Mutations in a nanobody against a CdiI immunity protein domain-containing protein from Paraburkholderia

The target was the CdiI immunity protein domain-containing protein from Paraburkholderia, and the binder was a nanobody; residues are numbered sequentially along each chain.

Target sequence: MKYYDLGQLIGGYFNEDFDYWGNTIEELVRACASGCTPEMINATVADIDRFKSDHAGNLDAAFEQEFGYQCDPTAWEQTTEAFLDKLKRLLLSE

Starting nanobody sequence: DVQLVESGGGSVQAGGSLRLSCAASGKDFYIFQMGWFRQAPGKEREGVAAGLFFAQKKYYADSVKGRFTVSLDNAENTVYLQMNSLKPEDTALYYCAADPYFSKGFLDEDSYDYWGQGTQVTVSS

The structures and the binding outcomes below were all computed, and none was measured.

1. The first candidate combined two mutations in the starting nanobody, F to I at position 32 in CDR1 and Y to G at position 101 in CDR3. Predicted binding was greatly improved, and the candidate became the baseline. The starting nanobody had no reliably predicted placement on the target, so there were no earlier contacts to compare. In the new model, I32 packed against target residues Q8 and G11, while G101 came only marginally close to G11, N15 and Q70. The smaller side chains may have eased the approach to this glycine-containing helix, but the two mutations were not separated.

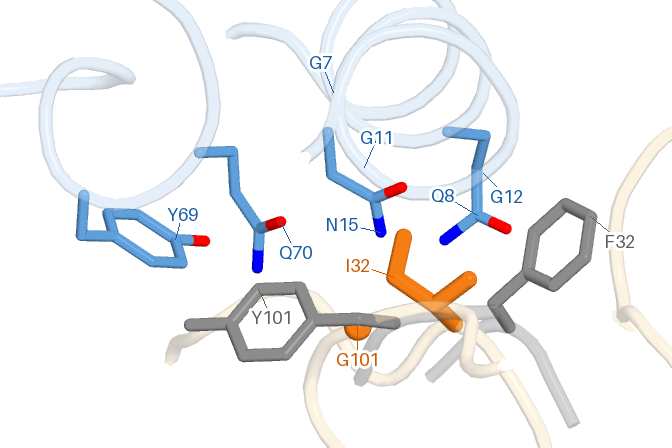
Close-up of F32I and Y101G, with the old side chains in gray, the new ones in orange and target residues including Q8, G11, N15 and Q70 in blue. These views use one predicted model apiece and draw its polar contacts as dashes; the discussion ignores those that don't recur across predictions.

2. The next candidate carried D to N at position 99 in CDR3. It was a better predicted binder than the baseline and replaced it. Neither D99 nor N99 held a steady contact with the target. Elsewhere, binder F54 no longer packed on target L9, and binder K57 lost a hydrogen bond to target S34. The mutation removed a negative charge, but the contacts do not explain the gain.

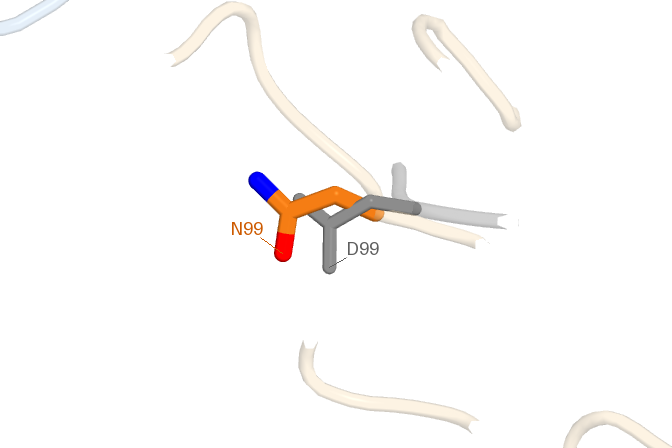
Close-up of D99N, where no target residue is close enough to be drawn.

3. A to P at position 55 in CDR2 was tested next. The predicted effect was strongly positive, and this candidate became the new baseline. A55 had packed only on target G35, whereas P55 packed on Y13, C32, G35 and C36. Binder N74, in the framework, also gained a hydrogen bond to target Y4, while binder K104 lost a salt bridge with target D19. The larger nonpolar surface of proline probably suited this patch better than the small alanine side chain.

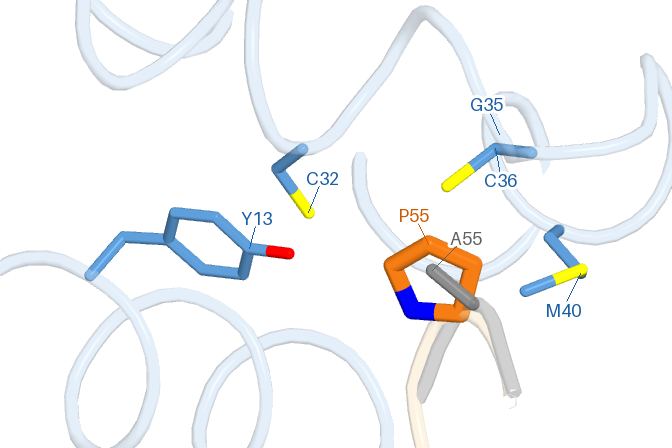
Close-up of A55P, with target residues Y13, C32, G35, C36 and M40.

4. Two mutations were then combined: F to R at position 53 in CDR2 and K to R at position 104 in CDR3. Predicted binding was reduced, and the baseline stayed in place. R53 touched target Y4 and Q8 as lightly as F53 had. R104 kept the backbone hydrogen bond to target D17 and the packing on Y20, and added salt bridges with D17 and D19. The extra charge pairing therefore did not bring a predicted gain. Exchanging a nonpolar ring for a charged chain at position 53 may have been costly, but the pair does not show which mutation was responsible.

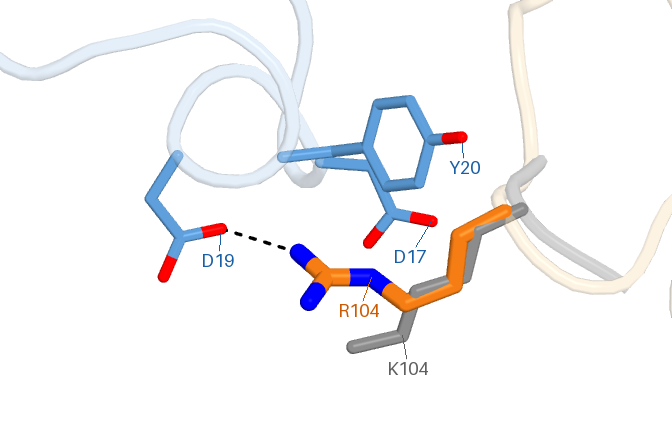
Close-up of K104R, with target residues D17, D19 and Y20.

5. F to H at position 53 was tried alone. This was a much poorer predicted binder, so the baseline was retained. F53 had only grazed target Y4 and Q8, while H53 packed more firmly on Y4. The contacts do not account for the loss, since the new side chain appeared to engage Y4 more closely than the old one.

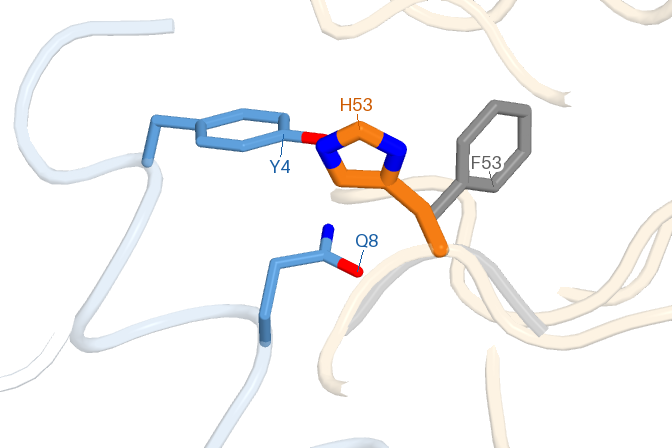
Close-up of F53H, with target residues Y4 and Q8.

6. The next candidate paired Y to F at position 30 in CDR1 with F to L at position 102 in CDR3. Predicted binding fell sharply, and the baseline did not change. In the baseline, Y30 packed on target M1, Y3, Y4, G7, E66 and F67, with a hydrogen bond to E66 and a backbone hydrogen bond to Y69. F102 packed on G12, D17, Y20 and W21, and its backbone bonded to G11 and N15. The candidate had no reliably predicted placement, so its contacts could not be compared. Phenylalanine lacks the hydroxyl of tyrosine and leucine lacks an aromatic ring, but the separate effects cannot be assigned here.

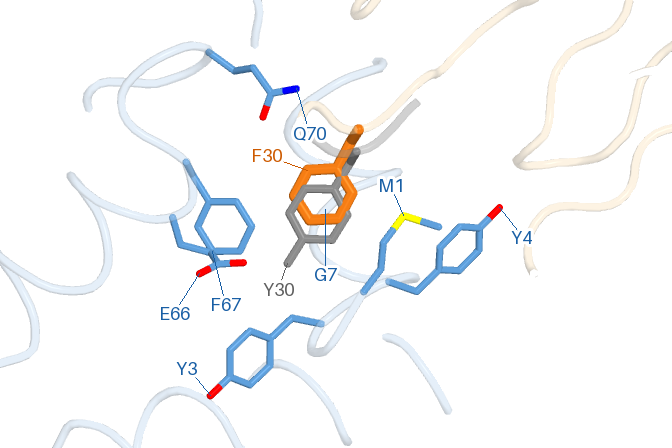
Close-up of Y30F, with target residues including M1, Y3, Y4, G7, E66 and F67.

7. P to V at position 55 in CDR2 followed. The predicted effect was strongly negative, and the baseline was kept. P55 had packed on target Y13, C32, G35 and C36, but V55 packed only on G35. Valine is also nonpolar, so greasiness alone was evidently not enough; the difference probably lay in how the shape of each side chain filled this patch.

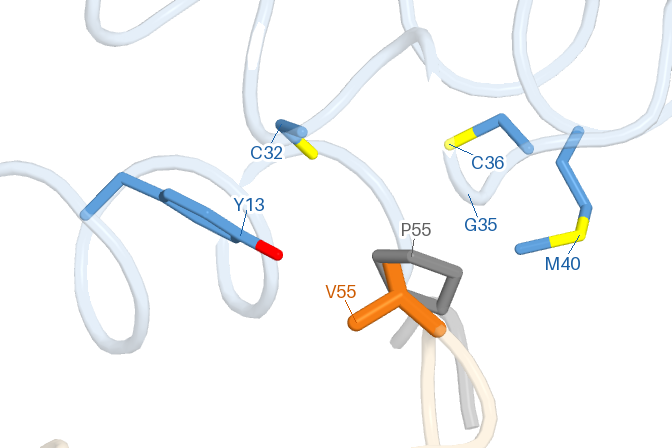
Close-up of P55V, with target residues Y13, C32, G35, C36 and M40.

8. Another candidate joined F to W at position 54 in CDR2 with P to Y at position 100 in CDR3. It was a poorer predicted binder, and the baseline remained. W54 kept the packing of F54 on target D5, Q8, C32, C36 and M40, and added Y4, L9 and a hydrogen bond to D5. Y100 lost the backbone hydrogen bond that P100 had made to Q70, and sat only loosely near Y69 and Q70. Binder K104 regained a salt bridge with target D19, but Y30 lost its backbone hydrogen bond to Y69 and P55 lost its packing on C32. The bulk of the new side chains may have disturbed these neighbors, though neither mutation can be blamed alone.

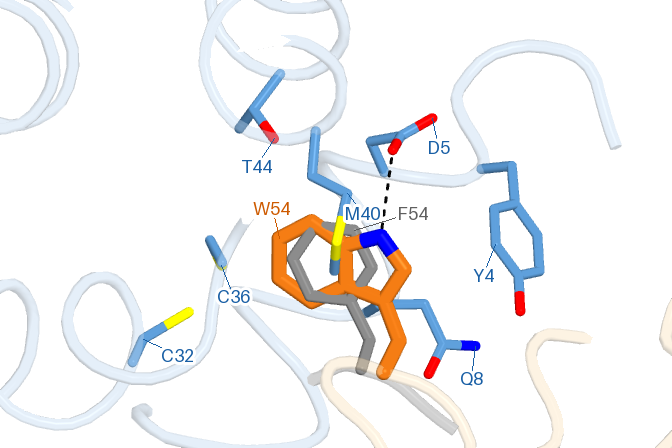
Close-up of F54W, with target residues including Y4, D5, Q8, C32, C36 and M40.

9. F to Y at position 29 in CDR1 was examined alone. Predicted binding was essentially unchanged, and the baseline was not replaced. Both F29 and Y29 packed on target Y69. The aromatic ring was preserved, which may be why the added hydroxyl made little difference.

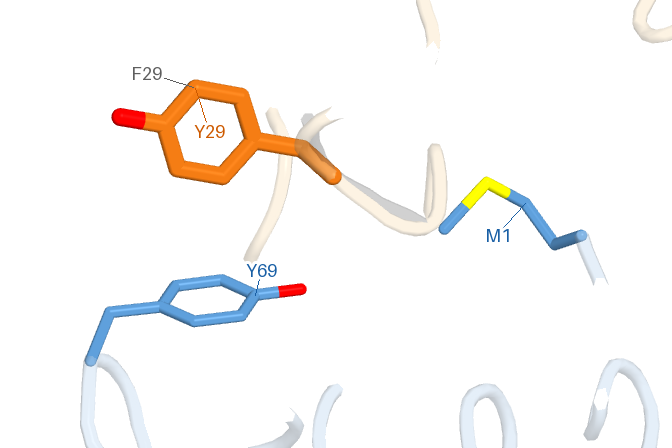
Close-up of F29Y, with target residues M1 and Y69.

10. Position 53 in CDR2 was revisited with F to Q. Predicted binding was greatly reduced, leaving the baseline as it was. F53 had made slight contact with target Y4 and Q8, and Q53 kept only a slight contact with Y4. Glutamine is polar and has no ring, which may have suited this position poorly, but so small a change in contacts does not explain so large a loss.

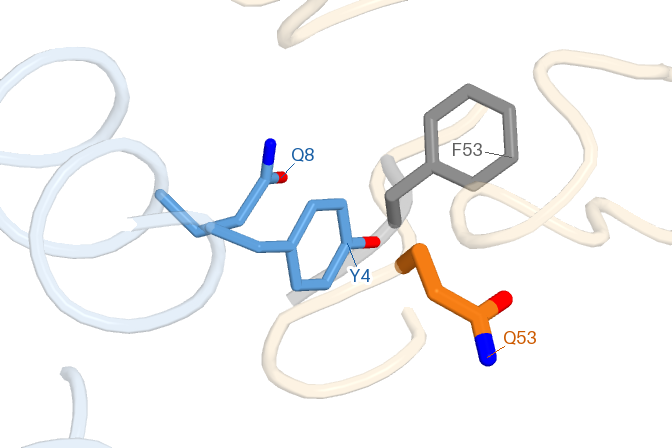
Close-up of F53Q, with target residues Y4 and Q8.

11. F to W at position 54 was next combined with K to L at position 104. The result was a much poorer predicted binder, and the baseline stood. W54 again kept the packing of F54, adding L9 and a hydrogen bond to D5. L104 still packed on target Y20 but lost the backbone hydrogen bond to D17. Binder P55 exchanged packing on C32 for packing on M40, and N74 lost its hydrogen bond to Y4. Leucine also removed a positive charge from a site near D17 and D19, a plausible contributor, although the pair leaves the cause unresolved.

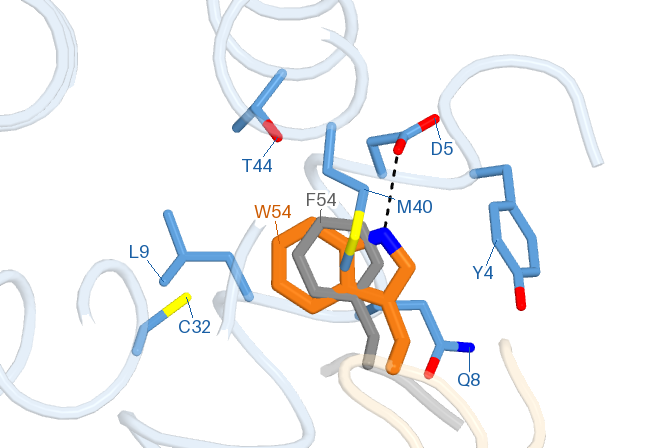
Close-up of F54W, with target residues including Y4, D5, Q8, L9, C32 and M40.

12. F to L at position 102 in CDR3 was then tested by itself. The predicted effect was strongly negative, and the baseline was unaltered. L102 kept the backbone hydrogen bonds to target G11 and N15 and the packing on G12 and W21. It lost packing on D17 and Y20, and gained Y13. Binder L52 and K57 both lost their packing on W21, and N74 lost its hydrogen bond to Y4. Leucine's lack of an aromatic ring probably weakened the fit beside Y20 and W21.

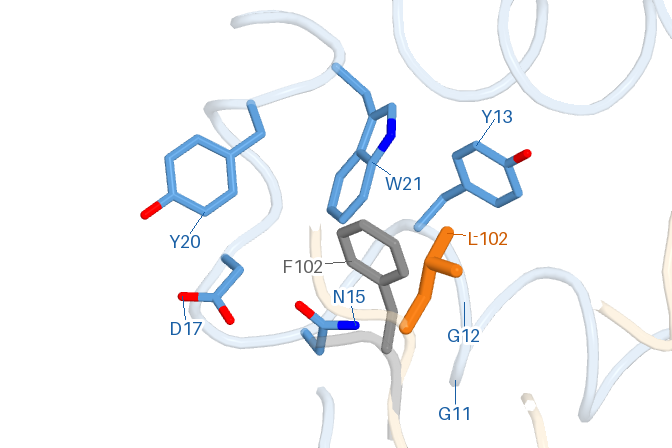
Close-up of F102L, with target residues including G11, G12, Y13, D17, Y20 and W21.

13. This candidate combined Y to N at position 30 in CDR1 with P to I at position 100 in CDR3. Predicted binding was about the same, and the baseline was kept. N30 gave up most of the broad packing of Y30 and its bonds to E66 and Y69. It packed instead on G7 and Q8, and its side chain bonded to the backbone of Y4. I100 kept the backbone hydrogen bond to Q70 and added packing on Y69, while N74 no longer packed on Y4. The new contacts may have offset those lost, but the separate effects remain unknown.

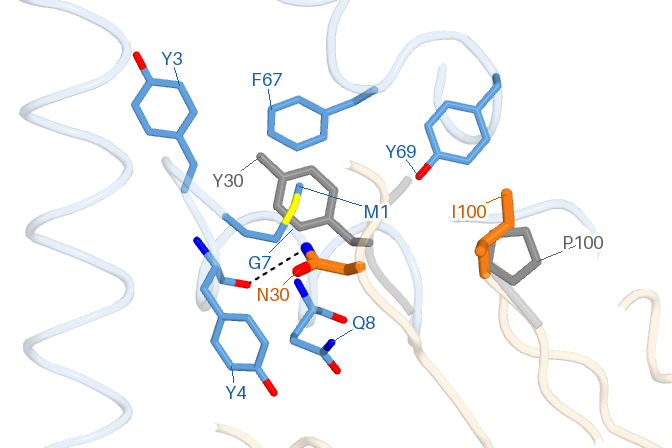
Close-up of Y30N and P100I, with target residues including Y4, G7, Q8 and Y69.

14. K to V at position 57 in CDR2 came next. The candidate was a poorer predicted binder, and the baseline persisted. K57 had packed on target W21, whereas V57 held no steady contact. Binder Y59 gained a hydrogen bond to Y20, without an overall predicted benefit. Valine is shorter than lysine and probably could not cover W21 in the same way.

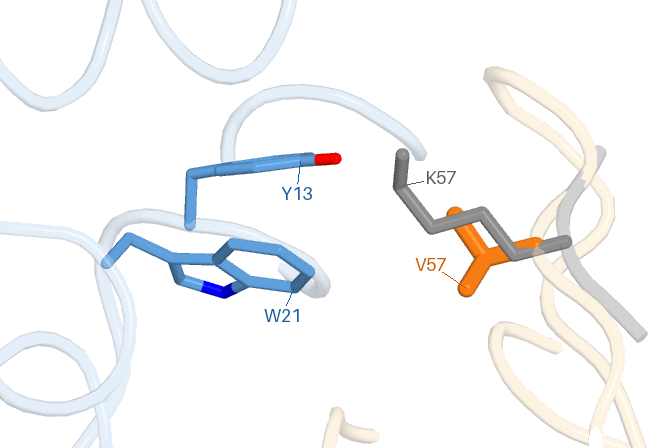
Close-up of K57V, with target residues Y13 and W21.

15. F to Y at position 106 in CDR3 was tested alone. Predicted binding was unchanged within the resolution of the comparison, and the baseline was retained. F106 had packed on target Y20, while Y106 only skimmed it. The weaker contact had no clear predicted cost, which suggests a minor role for this packing.

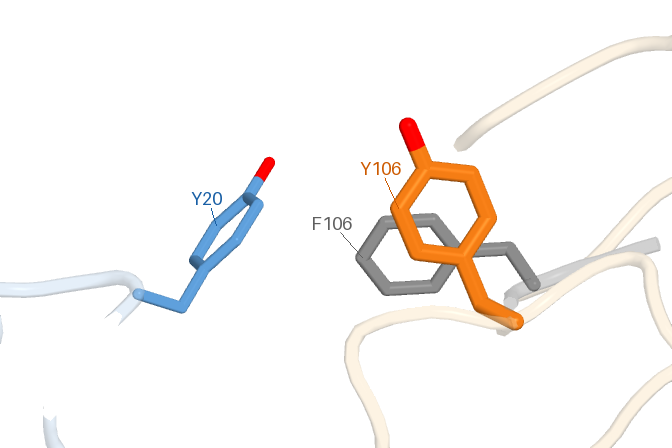
Close-up of F106Y, with target residue Y20.

16. The last candidate carried Y to W at position 30 in CDR1. Predicted binding was reduced, so the baseline was again kept. W30 packed on target M1, Y4 and G7, but lost the packing on Y3, E66 and F67 and the hydrogen bonds to E66 and Y69. Binder F29 also lost its packing on Y69. The larger ring system of tryptophan probably fitted this site less well than tyrosine.

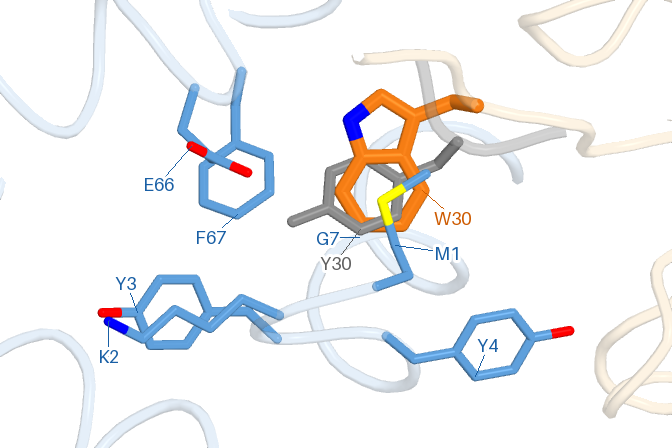
Close-up of Y30W, with target residues including M1, Y3, Y4, G7, E66 and F67.

The overall best was the candidate from the third trial, carrying F32I, Y101G, D99N and A55P. It was a far better predicted binder than the starting nanobody, with a confidently modelled interface.

Final nanobody sequence: DVQLVESGGGSVQAGGSLRLSCAASGKDFYIIQMGWFRQAPGKEREGVAAGLFFPQKKYYADSVKGRFTVSLDNAENTVYLQMNSLKPEDTALYYCAANPGFSKGFLDEDSYDYWGQGTQVTVSS

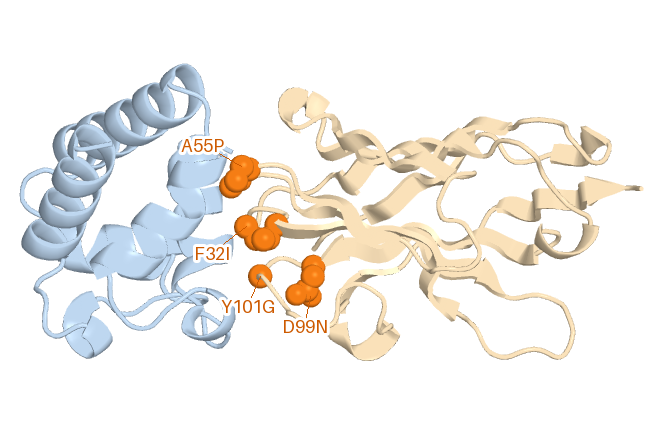
The whole final complex, with the target in pale blue, the binder in pale orange and the side chains that differ from the start as orange spheres.

The predictions favor a largely nonpolar and aromatic binder surface against this target. At position 55, they favor proline, which covered Y13, C32, G35 and C36; alanine and valine both fared much worse. At position 102, they favor phenylalanine beside G12, D17, Y20 and W21, since leucine alone was strongly unfavorable. Position 57 benefits from a long side chain such as lysine over W21. Position 53 favors phenylalanine over histidine or glutamine, although its light contacts do not explain why; arginine was tested there only in a pair.

Other lessons are less certain. At position 30, tyrosine is preferred to tryptophan, but asparagine was tolerated alongside P100I, and phenylalanine was never isolated. F54 fills a patch formed by D5, Q8, C32, C36 and M40, and K104 lies near D17 and Y20; their replacements were unfavorable only in combinations. I32 and G101 improved the prediction together, so their shares are unknown, and N99 helped without a visible contact. Positions 29 and 106 accept either phenylalanine or tyrosine.

The predictions advise against losing the fit at positions 55 and 102, shortening position 57, or placing histidine or glutamine at position 53. They also caution against judging a mutation by added contacts alone: several candidates gained packing, hydrogen bonds or salt bridges and were still poorer predicted binders.